The starting design is a 64-residue minibinder that lays its second and third helices against a phosphotyrosine protein phosphatase I domain-containing protein from Pseudomonadota.

Target sequence: MQHDGTGSKPENRHKYLQGALIVERPLNVLFLCTGNSARSILAEAILNHSGKGRFNAFSAGSHPSGTVNPFVLELLKQQGFATEGLRSKAWSEFATPDSPKLDFVFTVCDNAAGEVCPVWPGQPMTAHWGIEDPAAVTGDDTARRHAVSRALHMLNRRIALFTNLPFAKLDRLSLQNRLDTIGDLRKQGE

Starting design: PREYKSLEEFARALREAEEAYRRGEIEDPDDAFLEFLDALARLPDEQFDPFMEEFREFLRRILQ

Structure prediction before any mutation:
């Protein structure tokens, strides 16, 4: 313990970064997409990187394709993200007695929002953070790489705003509203 | 939420908030920080990364 009270406990300074300063347990976050091959994989990698020590990120699909998009893996490696362990997998892996208790579940594609999902352990808060499917882009490899790069940027922005929320200050309704607003980020400031 | 015309204006607002915080003039720092997050959420995509980096640097200084 220790802490002590020198009056320099993080709580005495401010509550804003409680999750960053007081690491009592990491928050568990599941990203869902139908195939679990591109968008949810990107989100998992981003949050595990930028939220290391504060978040554990996972991804899954309702109808997993079985493979991770190779342009996604290429971009993640180029940008310095960890790619070991990324795989396309069924969301049922996160609905067992032994799976992690989830704090948040985000759907990152529109199709997953309409599907009947399992009961998640932990009764997580959910929000829809849908973005366009980068795998639906037709064209040469340059066009496909650009589409994956756009998806990474859109997810990174949402995740950066999310990880900086003052979770201890926000009641459940306020937090839900901010998560929904993050999901609607498209063209602000007109 | 406030809109900032430039990165310099945003960085200046962050430094003003840091100084006010160190002088004990901010009663609820979490509300002040939420106002900066709301401003970040309204930025055009091409401006987001440099503004977010300024905000992260501000947070690092406050935590010292």
């Amino acid at each position: 313990m220790q802490h002590d009270g020198t009056g320099s406990k993080p709580e005495n300074r401010h509550k804003y970064l409680q999750g960053a300063l007081i690491v009592e347990r990491p928050l568990n976050v599941l990203f869902l997409c139908t195939g679990n091959s591109a968008r949810s994989i990107l989100a998992e990698a981003i949050l595990n990187h930028s939220g290391k020590g504060r978040f554990n990120a996972f991804s899954a699909g309702s109808h997993p394709s079985g493979t991770v998009n190779p342009f996604v893996l290429e971009l993640l490696k180029q940008q310095g993200f960890a790619t070991e362990g990324l795989r396309s997998k069924a969301w049922s892996e996160f609905a067992t007695p032994d799976s992690p208790k989830l704090d948040f579940v985000f759907t990152v594609c529109d199709n997953a929002a309409g599907e009947v999902c399992p009961v998640w352990p932990g009764q997580p808060m959910t929000a829809h953070w849908g973005i366009e499917d980068p795998a639906a882009v037709t064209g040469d490899d340059t066009a496909r790489r650009h589409a994956v790069s756009r998806a990474l940027h859109m997810l990174n922005r949402r995740i950066a705003l999310f990880t900086n929320l003052p979770f201890a200050k926000l009641d459940r309704l306020s937090l839900q509203n901010r998560l929904d607003t993050i999901g609607d980020l498209r063209k602000q400031g007109e | 939420p406030r809109e900032y015309k430039s990165l310099e204006e945003f960085a200046r607002a962050l430094r003003e908030a840091e100084e006010a915080y160190r002088r004990g003039e901010i009663e609820d720092p979490d509300d002040a920080f939420l106002e900066f997050l709301d401003a970040l959420a309204r930025l055009p995509d091409e401006q987001f990364d440099p503004f977010m980096e300024e905000f992260r640097e501000f947070l690092r200084r406050i935590l010292q």

All structures and binding effects here are inferred by computation, not observed in experiments. The binder's Leu34, Leu37, Phe48, Met52 and Phe55 form a nonpolar face over the target surface around Ala160, Asn164 and Pro166. Flanking aspartates form salt bridges with the target's Arg157, Lys169 and Arg178. Each trial makes one or more swaps in the best binder so far, called the template.

The first trial, L37S, replaces a second-helix leucine that rests against the target's Asn164. Once it is introduced, the predicted interaction weakens greatly. The variant cannot be placed reliably on the target, probably because small, polar serine cannot supply the nonpolar bulk of leucine.

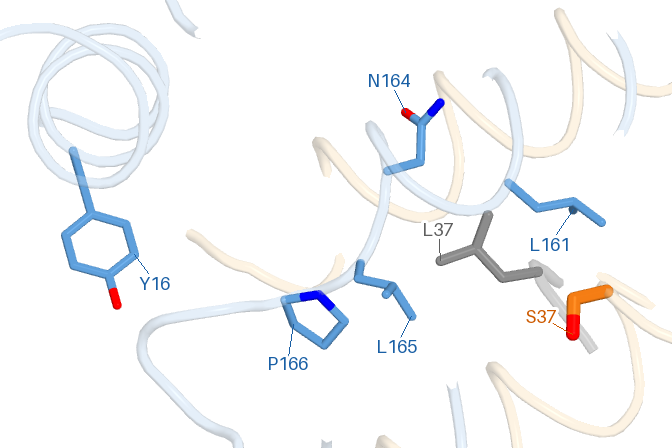
L37S beside target Leu161, Asn164 and Leu165, with the old side chain gray, the new one orange and target residues blue. Dashes in these pictures mark polar contacts in a single prediction; the discussion ignores those that don't recur across predictions.

L37E+L59F changes the same leucine along with Leu59, which touches target Leu17 from the third helix. The predicted call is sharply reduced binding, again without a dependable pose. Burying a glutamate is usually costly, and both trials fit a need for a nonpolar residue at position 37, although L59F may contribute.

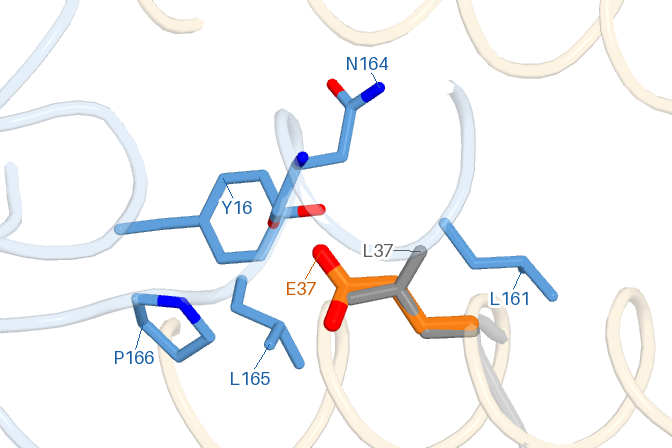
L37E, overlaid on the template's pose, near target Leu161, Asn164 and Leu165.

E3A+D31P alters Glu3, a loop residue with no lasting target contact, and Asp31, which forms a salt bridge with target Lys169. In this variant, modelled binding is weaker than in the template. Neither new residue holds a contact, and the binder shifts, gaining contacts with target Pro166 and His14 while its Leu34 parts from target Lys169. The lost charge pair and proline's strain on the second helix are both plausible causes.

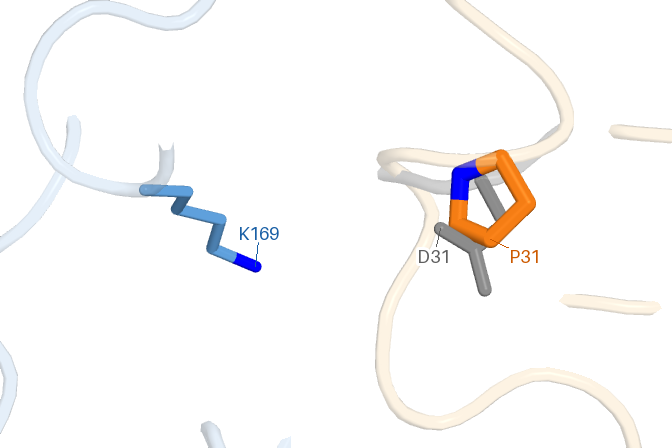
D31P beside target Lys169.

D28R+L59Y reverses the charge of loop residue Asp28, another partner of target Lys169, and replaces the leucine touching target Leu17. With these swaps in place, the computed interaction weakens. Arg28 only grazes target Tyr16, Tyr59 lies against target Asn164, and the binder's Asp31 and Leu34 also lose target Lys169. Disruption around that lysine may explain the result, but the tyrosine's share is unknown.

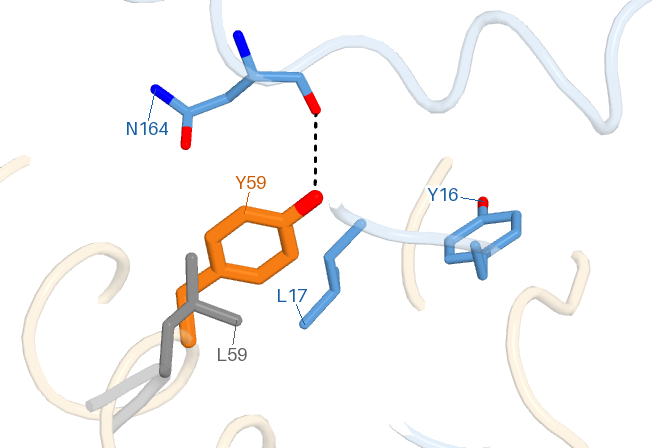
L59Y with target Tyr16, Leu17 and Asn164.

D30R+F55L replaces Asp30, which leans on target Lys169, and Phe55, which covers target Asn164. The prediction is reduced binding. Arg30 still meets the lysine, but Leu55 has no stable contact, even as the binder's Phe33 and Leu37 reach target Asn164 and Leu161, respectively. Like charges side by side, the loss of the aromatic ring, or both could be responsible.

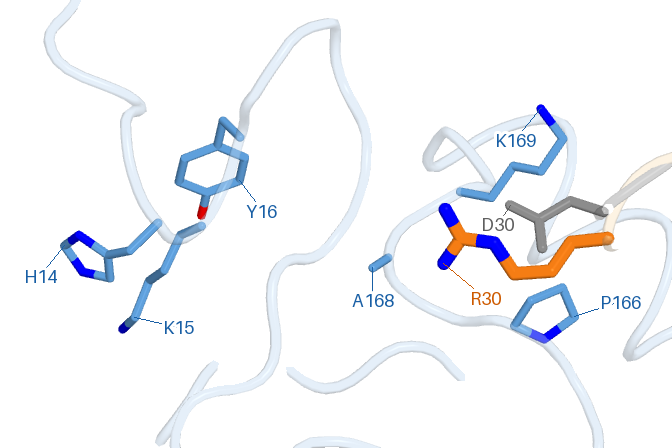
D30R near target Tyr16, Pro166 and Lys169.

R56L changes a third-helix arginine that just brushes target Ala160. This variant is expected to bind more weakly than the template. Leu56 makes only glancing contact with target Asn164, so the contacts do not explain the decline.

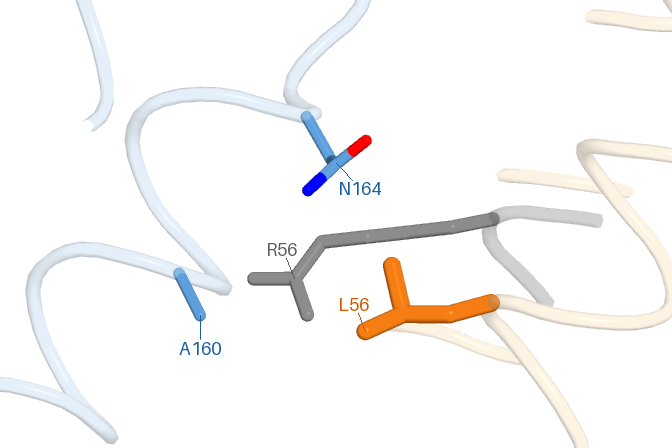
R56L with target Ala160 and Asn164.

R42Q replaces a second-helix arginine at the fringe of target Arg157. Once it is introduced, the predicted interaction strengthens, and the variant becomes the template. Gln42 merely skims target Arg157 and Gln188. The benefit may therefore come from removing a positive charge near the target's arginine while keeping a polar, helix-friendly side chain.

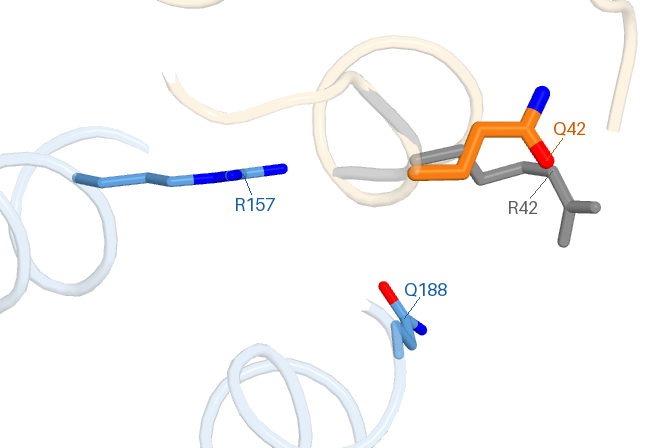
R42Q with target Arg157 and Gln188.

E27D+A41K shortens Glu27, a loop residue without a persistent target contact, and enlarges Ala41, whose backbone hydrogen-bonds to target Arg157. The predicted call is much poorer binding, and no reliable pose emerges. Lysine could crowd and repel the arginine, although its effect is not separated from that of E27D.

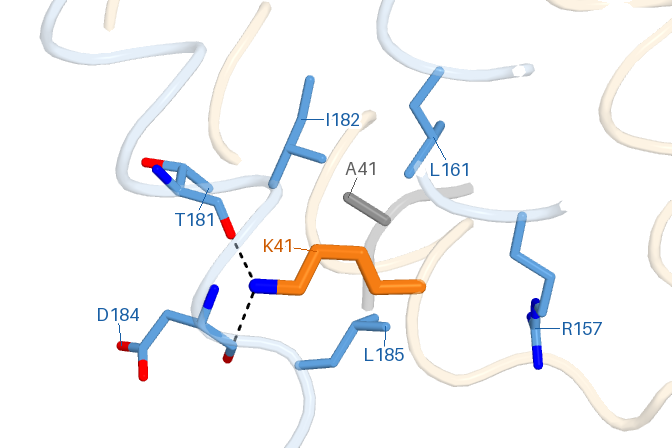
A41K among target Arg157, Leu161, Ile182 and Leu185.

F48S+M52I alters the third helix, where Phe48 nestles against target Arg157, Ala160 and Leu161, and Met52 now rests on target Ala160. In this variant, computed binding is far weaker than in the template. The binder shifts, leaving Ser48 in faint contact with target Arg186 and Ile52 against target Arg157. Its Leu37 moves from target Asn164 and Leu165 to Thr181 and Ile182. The ring probably anchors the original placement, though M52I may also matter.

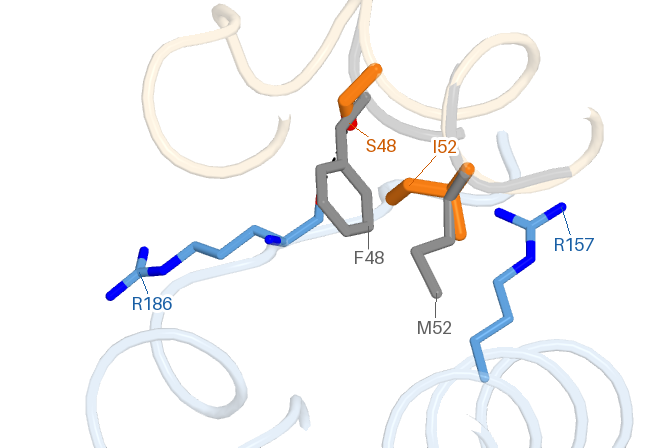
F48S+M52I near target Arg157 and Arg186, with the template overlaid on the new pose.

D45T+I62E replaces Asp45, which forms a salt bridge with target Arg157, and Ile62, which lightly touches target Leu17 from the other end of the third helix. With both introduced, the modelled interaction weakens severely, and the binder's placement becomes uncertain. Neutral threonine cannot replace the charge pair, a likely cause that this trial does not isolate.

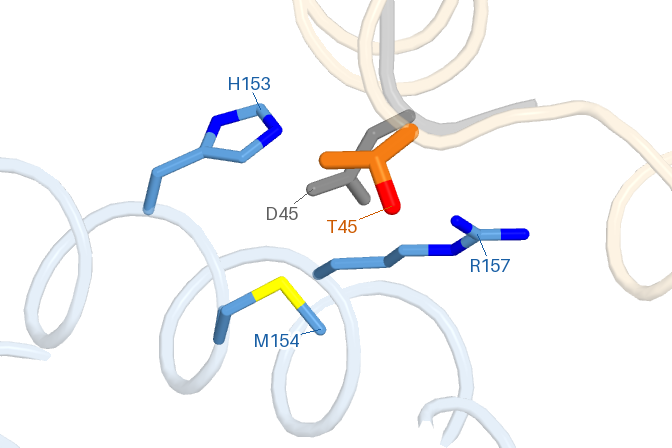
D45T, overlaid on the template's pose, with target His153, Met154 and Arg157.

D38S+L43W changes Asp38, the salt-bridge partner of target Arg178, and loop residue Leu43, whose backbone hydrogen-bonds to target Arg157. The prediction is a large loss of binding, with no trustworthy pose. Serine gives up the negative charge and bulky tryptophan may distort the loop, so either could be at fault.

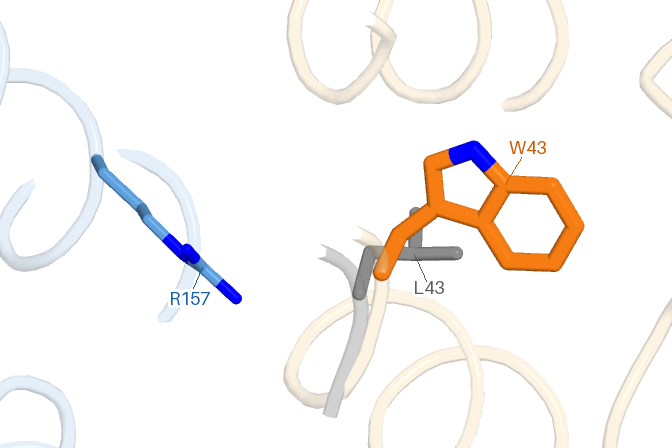
L43W, overlaid on the template's pose, beside target Arg157.

F48Q alone replaces the ring lying against target Arg157, Ala160 and Leu161. The variant's predicted hold on the target is weaker than the template's. The binder adopts a different pose, in which Gln48 hydrogen-bonds to the backbone of target Arg186. This single swap suggests that a polar contact is a poor substitute for the ring's nonpolar packing.

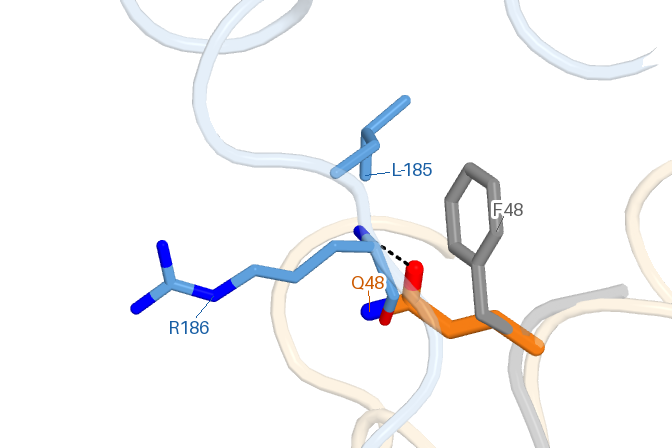
F48Q near target Leu185 and Arg186, with the template overlaid on the new pose.

L43A+L59K trims the loop leucine whose backbone binds target Arg157 and replaces Leu59, which in this template only grazes target Asn164. Once the pair is introduced, the predicted interaction strengthens greatly, and both swaps join R42Q in the template. Ala43 keeps the backbone hydrogen bond, which needs no large side chain, while Lys59 hydrogen-bonds to target Asn164. A long, flexible donor plausibly suits that amide, and alanine may ease the loop's fit, but neither swap can be credited alone.

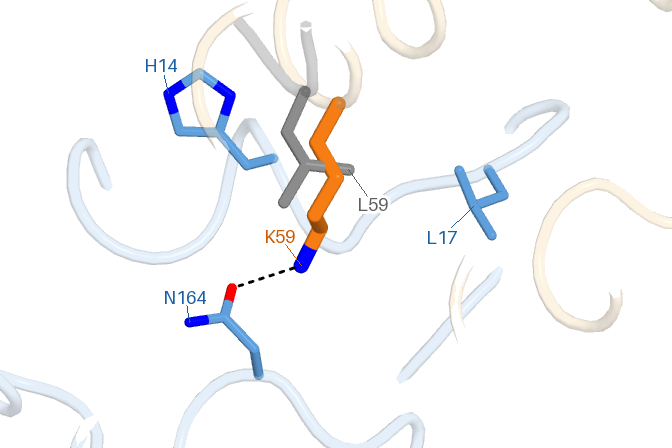
L59K with target His14, Leu17 and Asn164.

L34W+F48N changes Leu34, now seated among target Pro166, Lys169, Leu170 and Arg178, and Phe48, still against target Arg157, Ala160 and Leu161. The predicted call is greatly reduced binding, and the complex has no well-defined arrangement. Asparagine repeats the polar replacement of the ring, while tryptophan may be too large for the leucine's site.

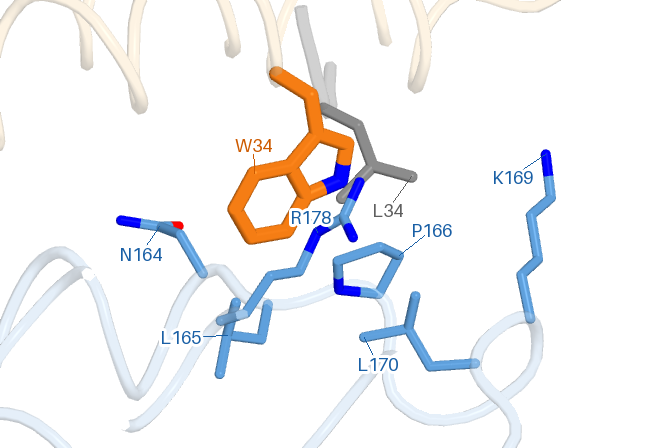
L34W among target Pro166, Lys169, Leu170 and Arg178.

L34V+R60P shortens that same leucine and replaces Arg60, a third-helix residue with no regular target contact. In this variant, modelled binding is far weaker than in the template. Val34 retains only target Pro166, and the binder shifts. Its Leu40 and Ala41 lose their backbone bonds to target Arg157, and its Phe48 leaves target Ala160. Valine may underfill the site, and proline may break the helix even without touching the target.

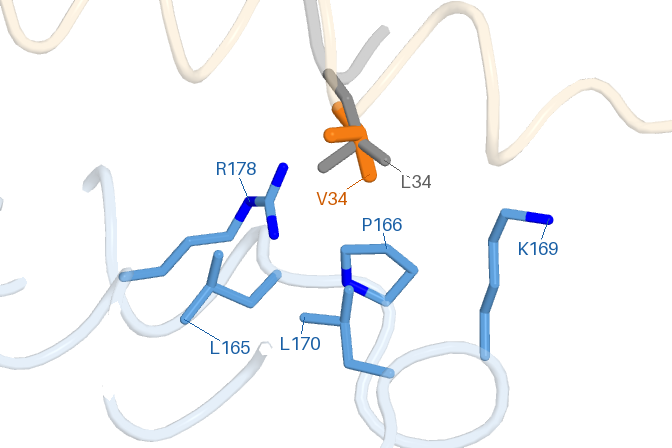
L34V among target Pro166, Lys169, Leu170 and Arg178.

The best design overall carries R42Q+L43A+L59K and is predicted to bind far better than the starting design, with a confidently modelled interface.

Final design: PREYKSLEEFARALREAEEAYRRGEIEDPDDAFLEFLDALAQAPDEQFDPFMEEFREFKRRILQ

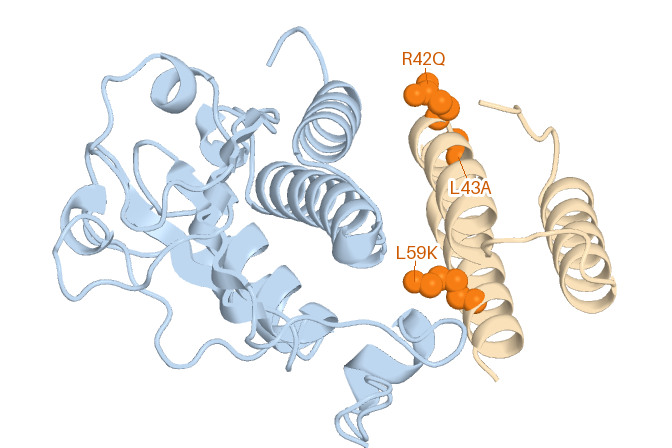
The final complex, with the target pale blue, the binder pale orange and the side chains changed by R42Q+L43A+L59K as orange spheres.

Against this target, the predictions favor a nonpolar centre bordered by acidic residues. The centre uses leucine at binder position 34 against target Pro166 and Leu170, leucine at 37 against target Asn164 and Leu165, and phenylalanine at 48 against target Arg157, Ala160 and Leu161, supported by the binder's Met52 and Phe55. Binder aspartates at 28 and 31 pair with target Lys169, at 38 with target Arg178, and at 45 with target Arg157, which also binds the backbone of binder positions 40, 41 and 43.

At the edges, the predictions prefer neutral glutamine to arginine at binder position 42 and, as a pair, a small residue at 43 with a lysine at 59 that reaches target Asn164. They disfavor polar replacements at binder positions 37 and 48, and leucine at 56. Combined swaps also argue, less directly, against resizing Leu34, removing the interface aspartates, adding positive charge near the target's basic residues, or placing proline within the binding helices.